# Editing a minibinder against a glyoxalase-like domain

A tryptophan sits on a strand of our target, a glyoxalase-like domain-containing protein from Actinomycetota. Around it lie a phenylalanine, isoleucines, aspartates and a proline-bearing loop. Facing this site is an 81-residue helical minibinder.

Target: MTISIYATSFDAADAATLAAFWAAALGRDMNPGATPESASLPATDVDQPILFHGVPEAKTVKNRLHLDLITKDFDIDLARLLSLGATKLASFPAWTTLADPEGNEFDLIRG

Starting binder: SLAEERAREAVRFAIKIKEAYRSGDFTGLREAFRETGFKRMLVEMLEEMVEAMEDDDERKAAFQEVLDEVRAEFGESGDDQ

Folding the sequences together gives this model.
């Protein structure tokens, strides 16, 4: 069996804008030619691609899948994510739950 | 090294605390306490968690119960890491 995870894909209201948030959040490049319908972050040596697809449906309930991000620079990175457009949903000593600009939940974990 | 092992355990405990908070299932956290050589660190992390929680957080009573349980067991076992 040779199944593997190739990428993470987001459905988005504006693929280019959401991709720009995640590119800045992760310190990664975007592929050229981003539009509201399609955008992507290319693979790196350590991370798989992230793909973004424009869809007409809005998010209405919390996601049942989310990313867990880890950092050794928790306070700095939390402040930076908020300045990039993330929203703080809940904060605890060892992690903070955030939403990206389209409301997708993710956690920032103190490493 | 001991420092590296301690750092890895701190992250593992953070994840167990987060899982308990999200699910209301404390089985994994109790198991982590029984198995770890860093019991004092987990007790301290639970103390910080409970202190940070709002009084009306629906999970706070359950976290306090686990904290009380592990404090009692830690005091009986004596010193560790």
């Amino acid at each position: 069996m040779t199944i593997s995870i190739y990428a993470t894909s987001f459905d988005a209201a504006d693929a280019a804008t959401l991709a720009a948030f995640w590119a800045a959040a992760l310190g990664r490049d975007m592929n050229p030619g981003a539009t509201p319908e399609s955008a992507s972050l290319p693979a790196t040596d350590v991370d798989q691609p992230i793909l973004f697809h424009g869809v007409p449906e809005a998010k209405t309930v919390k996601n049942r899948l989310h990313l867990d991000l880890i950092t050794k620079d928790f306070d700095i990175d939390l402040a930076r994510l908020l300045s990039l457009g993330a929203t703080k949903l809940a904060s605890f000593p060892a992690w903070t739950t955030l939403a990206d600009p389209e409301g997708n939940e993710f956690d920032l974990i103190r490493g | 090294s001991l420092a590296e092992e301690r750092a890895r355990e701190a992250v593992r405990f953070a994840i167990k605390i987060k899982e308990a908070y999200r699910s209301g299932d404390f089985t994994g956290l109790r198991e982590a306490f029984r198995e770890t050589g860093f019991k004092r660190m987990l007790v301290e992390m639970l103390e910080e968690m409970v202190e940070a929680m709002e009084d009306d957080d629906e999970r706070k009573a359950a976290f306090q119960e686990v904290l009380d349980e592990v404090r009692a067991e830690f005091g009986e076992s004596g010193d560790d890491q």

Every structure and binding outcome here is computed, a judgment on a predicted interface with no measurement behind it. Edits always refer to the binder, and each variant is built on and compared with the best design so far.

## M49N

What is your verdict on M49N: tighter, looser or the same? Much looser, by prediction. In helix 3, the methionine rests against the target's F92 and W95. With asparagine, the complex cannot be modelled reliably, perhaps because a short, polar side chain covers those rings poorly.

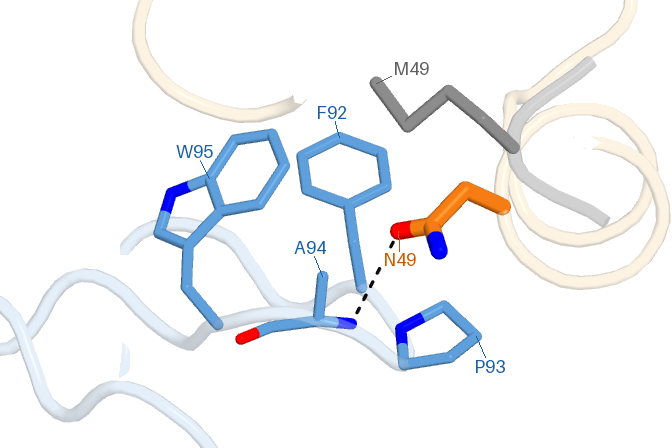
M49N beside target F92, P93, A94 and W95, with the old side chain gray, the new one orange and target residues blue. The close-ups each come from a single predicted structure, whose polar contacts are dashed; some don't hold up in repeat predictions, and the text doesn't count them.

## E48S

What does E48S do to target engagement? Probably nothing. This helix 3 glutamate only grazes the target's P93. Serine sits more snugly against the proline, without evident benefit, so E48 stays.

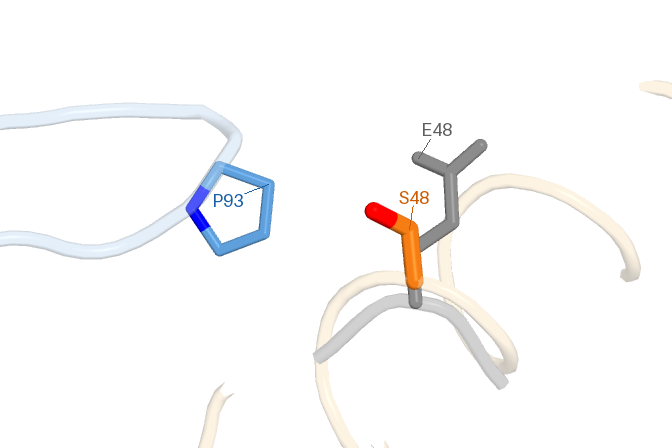
E48S beside target P93.

## K18I

Does K18I outperform the best design so far? No, it is predicted to do far worse. This helix 1 lysine forms salt bridges with the target's D68 and D107 and lies against W95, D107 and I109. Isoleucine yields no dependable binding arrangement. It removes the charge and adds a branch next to the backbone, and either might contribute.

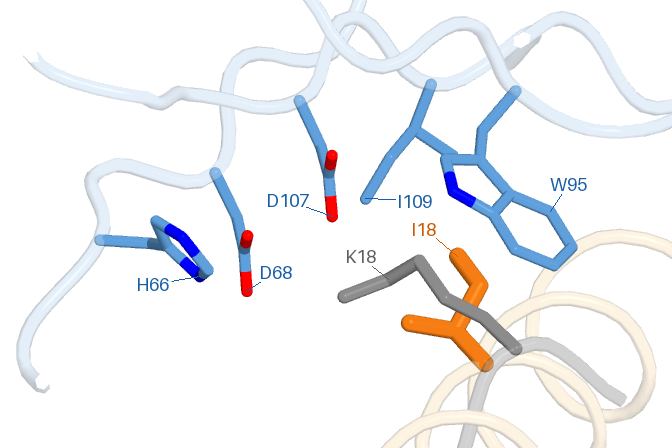
K18I amid target D68, W95, D107 and I109.

## V70F

If we introduce V70F, should the binder improve? No, expect no meaningful change. Neither side chain at this helix 4 position keeps contact with the target, and valine stays.

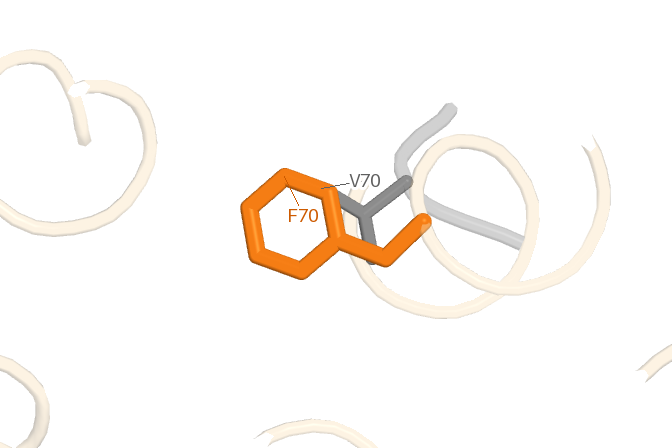
V70F, with no target residue near enough to draw.

## E19N

Is binding tighter, looser or unchanged with E19N? The prediction is tighter, and the edit is carried forward. Removing this helix 1 charge has an effect the contacts do not explain, since neither residue steadily touches the target.

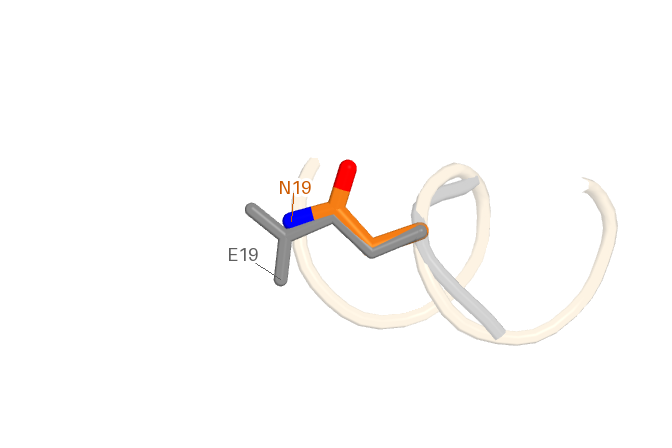
E19N, with no target residue close enough to show.

## A14V+I15D+R22D

How does engagement respond to A14V+I15D+R22D? It is probably far weaker. In helix 1, A14 brushes the target's A94 and I109, I15 brushes I109, and R22 lies near the like-charged K62. The variant has no credible modelled placement. New acids near the target's aspartates could be unwelcome, but no edit can be singled out.

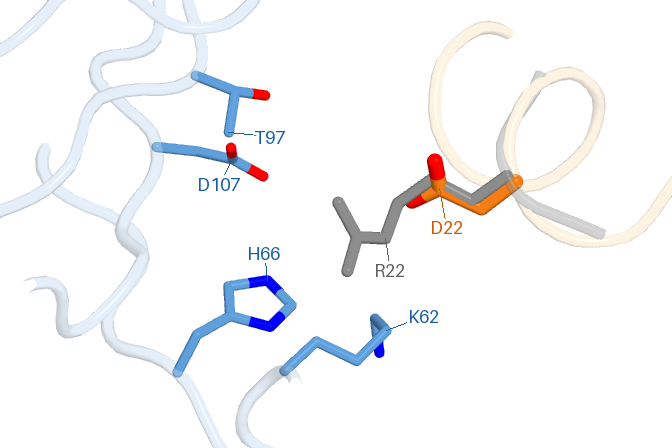
R22D laid onto the earlier design's pose, near target K62, H66, T97 and D107.

## M49N with N19 in place

Does M49N beat the best design so far, which now includes N19? No, it is predicted to fall far short. Asparagine leaves the target's F92 and W95 for P93 and A94, hydrogen bonding to the A94 backbone. Binder I15 gains target I109, while binder I17 loses its packing on W95. The hydrogen bond seems a poor trade for covering the rings.

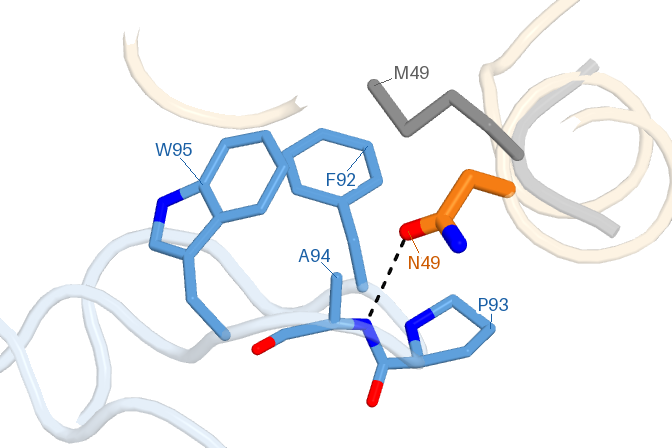
M49N near target F92, P93, A94 and W95.

## V11T+I17L+M49Q

Should we expect improvement from V11T+I17L+M49Q? No, expect a decline. In helix 1, T11 keeps valine's contact with the target's I70 but loses G111, and L17 only skims A94 and W95, where isoleucine packed on W95. Q49 stays against F92 and hydrogen bonds to W95, and binder I15 gains I109. Thinner packing may be the cost, though the edits cannot be separated.

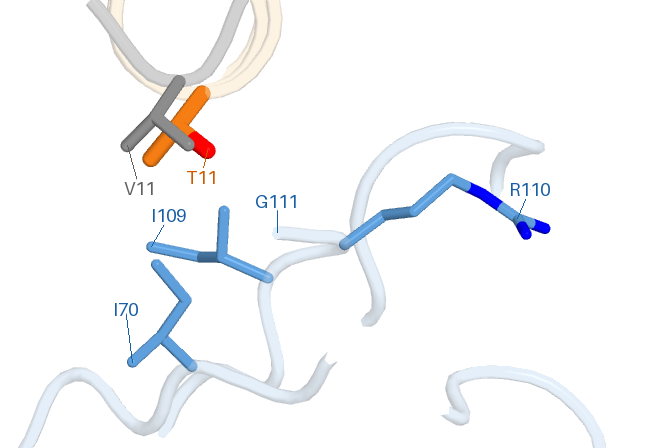
V11T near target I70, I109, R110 and G111.

## A14N

Tighter, looser or the same with A14N? Tighter, as modelled, and we keep it. Alanine hardly reaches the target's A94 and I109, whereas asparagine settles against A94 and hydrogen bonds to the backbone of R110. That polar anchor plausibly outweighs binder I17 loosening from W95.

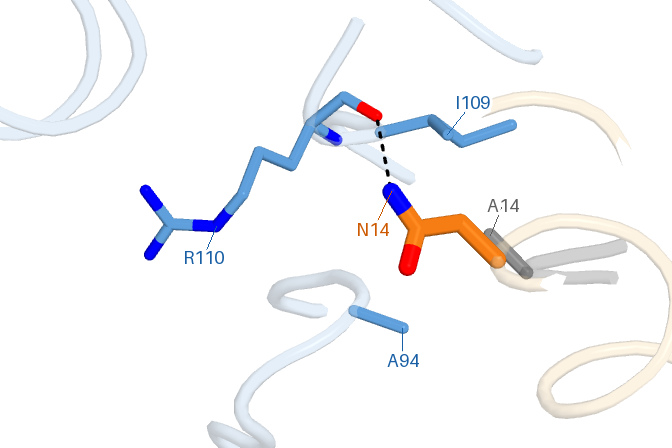
A14N beside target A94, I109 and R110.

## D57E

What follows for engagement from D57E? It probably weakens. This loop aspartate grazes the target's F92, and the longer glutamate holds no lasting contact. So faint a loss hardly explains the decline, and D57 stays.

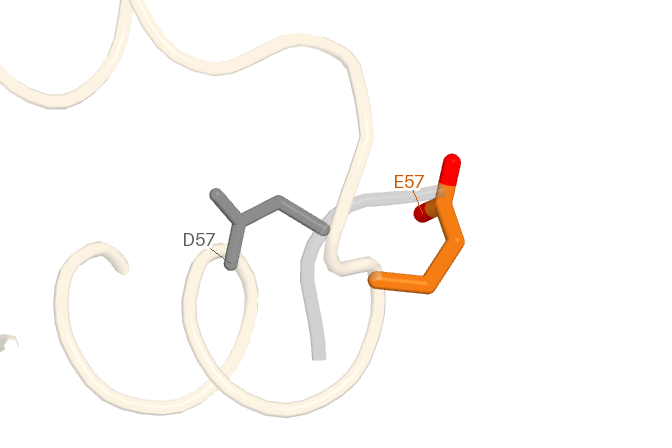
D57E, with the old binder laid onto the new pose and no target residue near enough to draw.

## I17L+Y21K+A52L

Can I17L+Y21K+A52L outdo the best design so far? No, it is predicted to be much worse. L17 still skims the target's W95 but no longer A94. K21, in helix 1, meets F92 and W95 as tyrosine did, and L52, in helix 3, meets P93 as alanine did. With the partners so similar, the lost ring or the added bulk could be responsible.

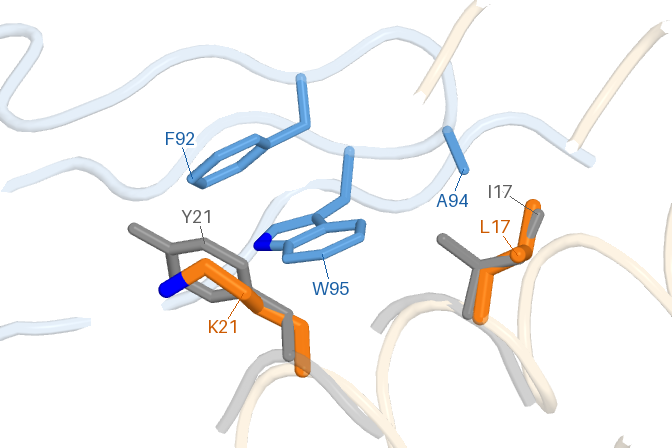
Y21K and I17L beside target F92, A94 and W95.

## V11I+R22M+E48S

Would V11I+R22M+E48S improve the binder? No, a decline is expected. I11 keeps the contact with the target's G111, while S48 loosens the hold E48 now has on P93. By this stage R22 hydrogen bonds to T97 and forms a salt bridge with D107, and methionine gives up both. That is the likeliest cause, though it is not isolated.

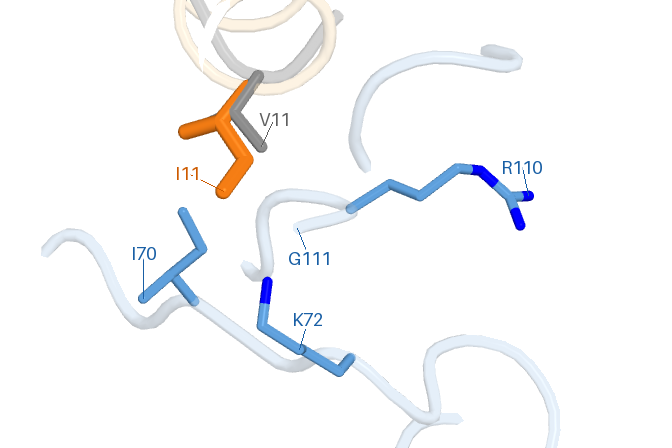
V11I near target I70, K72, R110 and G111.

## N14I+Y21W+D57W

How would you call N14I+Y21W+D57W: tighter, looser or the same? The computed answer is far looser. I14 touches the target's A94 and I109 but cannot make asparagine's hydrogen bond to R110. W21 stays on F92 and W95, and W57 loses its slight touch on F92. Binder I17 regains W95, while R22 loses its D107 salt bridge. The added bulk apparently cannot replace the polar links.

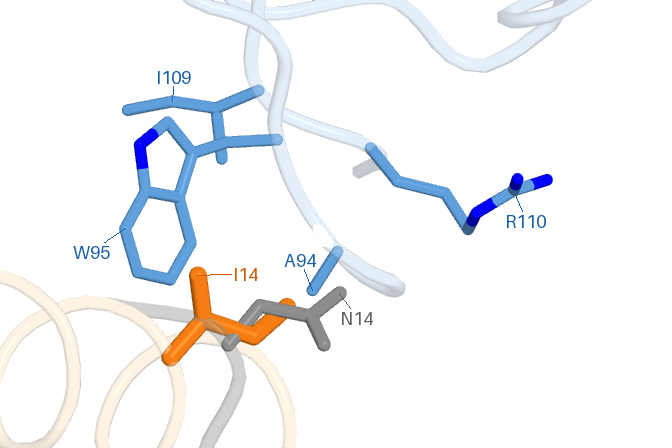
N14I amid target A94, W95, I109 and R110.

## N14T+K18M+R22K

What should N14T+K18M+R22K do to engagement? Probably weaken it. T14 keeps the target's A94 but loses the R110 hydrogen bond. M18 retains lysine's packing without its salt bridges, and K22 pairs with D107 but drops T97. Binder I17 returns to W95. Each edit sheds polar contact, so they may share the cost.

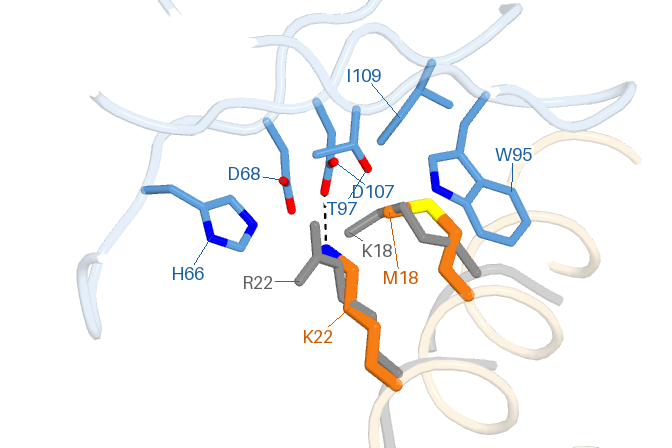
K18M and R22K near target D68, W95, T97, D107 and I109.

## K18G

Does K18G surpass the best design so far? No, it is predicted to trail badly, with no trustworthy arrangement of the complex. Glycine offers neither packing against the target's W95 and I109 nor charge for D68 and D107, and it tends to destabilize helices.

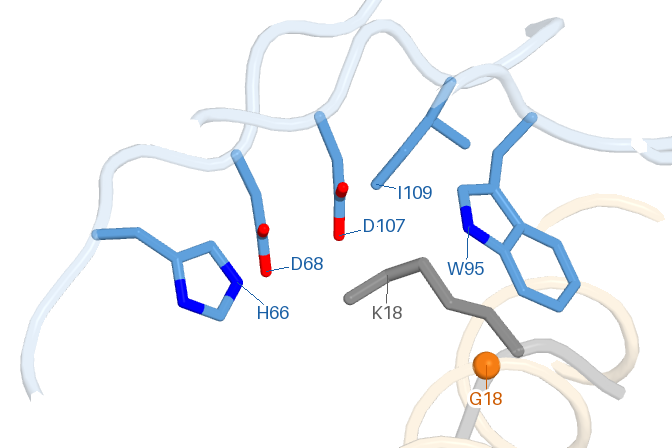
K18G near target D68, W95, D107 and I109.

## M49Q

With M49Q alone, should the binder improve? No, expect about the same. Glutamine keeps the target's F92, though not W95. It is closer to methionine in length than asparagine is, which suggests that reach matters here. Methionine stays.

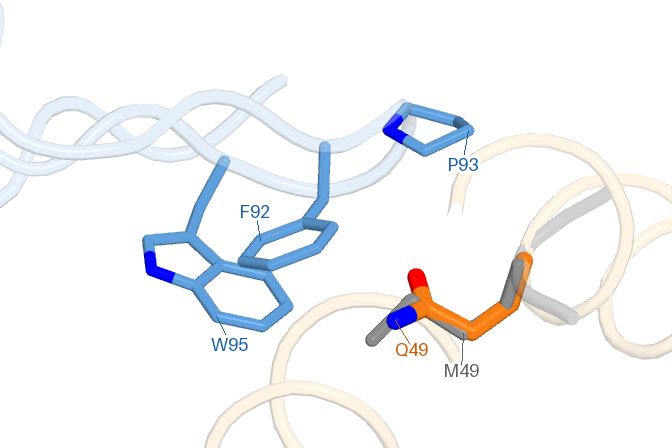
M49Q beside target F92, P93 and W95.

## M49F

And your verdict on M49F? Much looser, by prediction. Methionine's packing on the target's F92 and W95 gives way to a complex that cannot be placed with confidence. A rigid ring may not fit where a slender, flexible chain does.

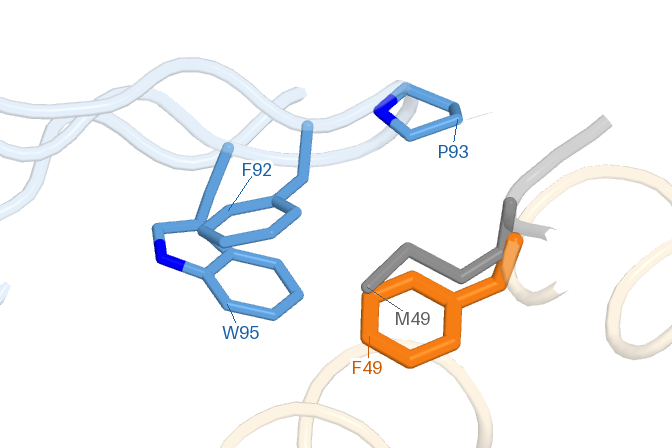
M49F near target F92, P93 and W95.

## V11T+K18L+E58P

Where does V11T+K18L+E58P take engagement? It is probably stronger, and all three edits are carried forward. T11 stays against the target's G111 and adds a hydrogen bond to its backbone. L18 packs on W95 and I109 without lysine's salt bridges, while binder R22 gains a salt bridge with D68 and a hydrogen bond to H66. Loop position 58 has no steady target contact before or after.

Arginine seems to take over the charge pairing, and leucine, branching farther from the backbone, may suit this helix better than isoleucine. Still, no single edit can claim the gain.

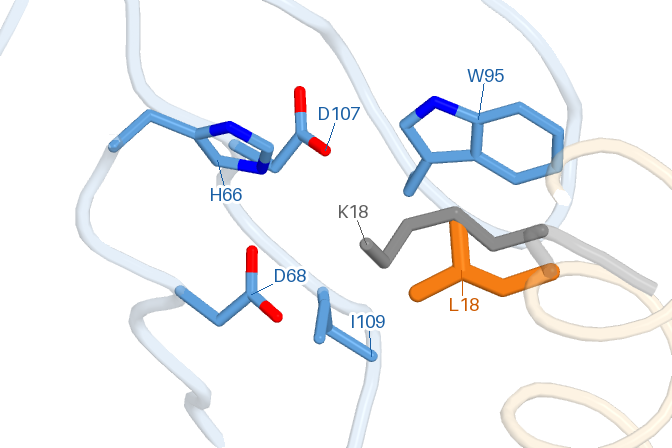
K18L amid target H66, D68, W95, D107 and I109.

## Y21R

Does Y21R outperform the best design so far? No, it is predicted to fare far worse. Tyrosine lies against the target's F92 and W95, while arginine keeps only W95. This aromatic patch appears to suit a ring better than a charged chain.

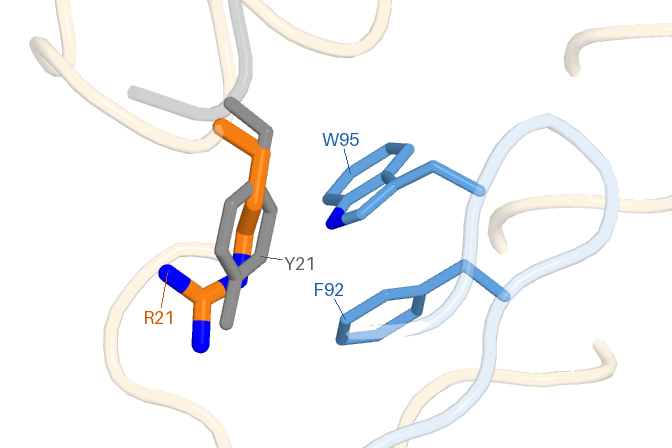
Y21R beside target F92 and W95.

## What this target wants

The best design overall carries V11T+A14N+K18L+E19N+E58P. Its interface is modelled with confidence, and it is predicted to bind far better than the start.

Final binder: SLAEERAREATRFNIKILNAYRSGDFTGLREAFRETGFKRMLVEMLEEMVEAMEDDDPRKAAFQEVLDEVRAEFGESGDDQ

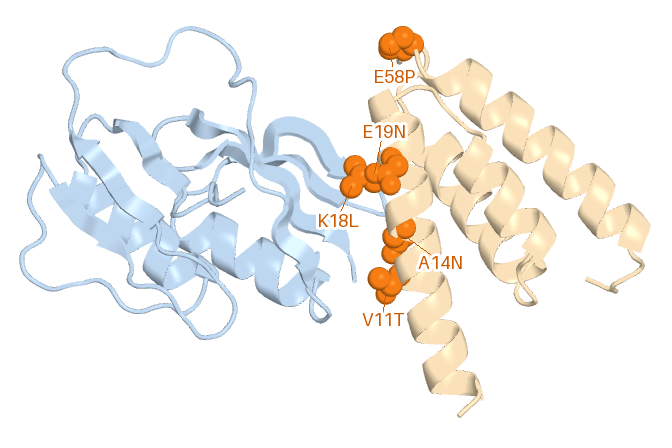
The final complex, with the target pale blue, the binder pale orange and side chains that differ from the start as orange spheres.

The predictions favor close packing around the target's F92 and W95. The binder's Y21 and M49 cover both, L18 spans W95 and I109, M53 adds to F92, and A52 rests on P93. Position 21 does best with tyrosine, and position 49 with a long, flexible chain, preferably methionine, although glutamine is tolerated.

Around that core, they favor well-placed polar groups on the binder: N14 for the target's R110 backbone, T11 for the G111 backbone, and R22 for H66, D68 and D107. Position 18 suits lysine, or leucine in the company of T11 and P58, with R22 pairing with the aspartates. N19 is also favored, for reasons the contacts leave open.

The predictions count against asparagine or phenylalanine at binder position 49, isoleucine or glycine at 18, arginine at 21 and glutamate at 57. Replacing N14 or R22 also looks unwise, though that evidence comes only from combined edits.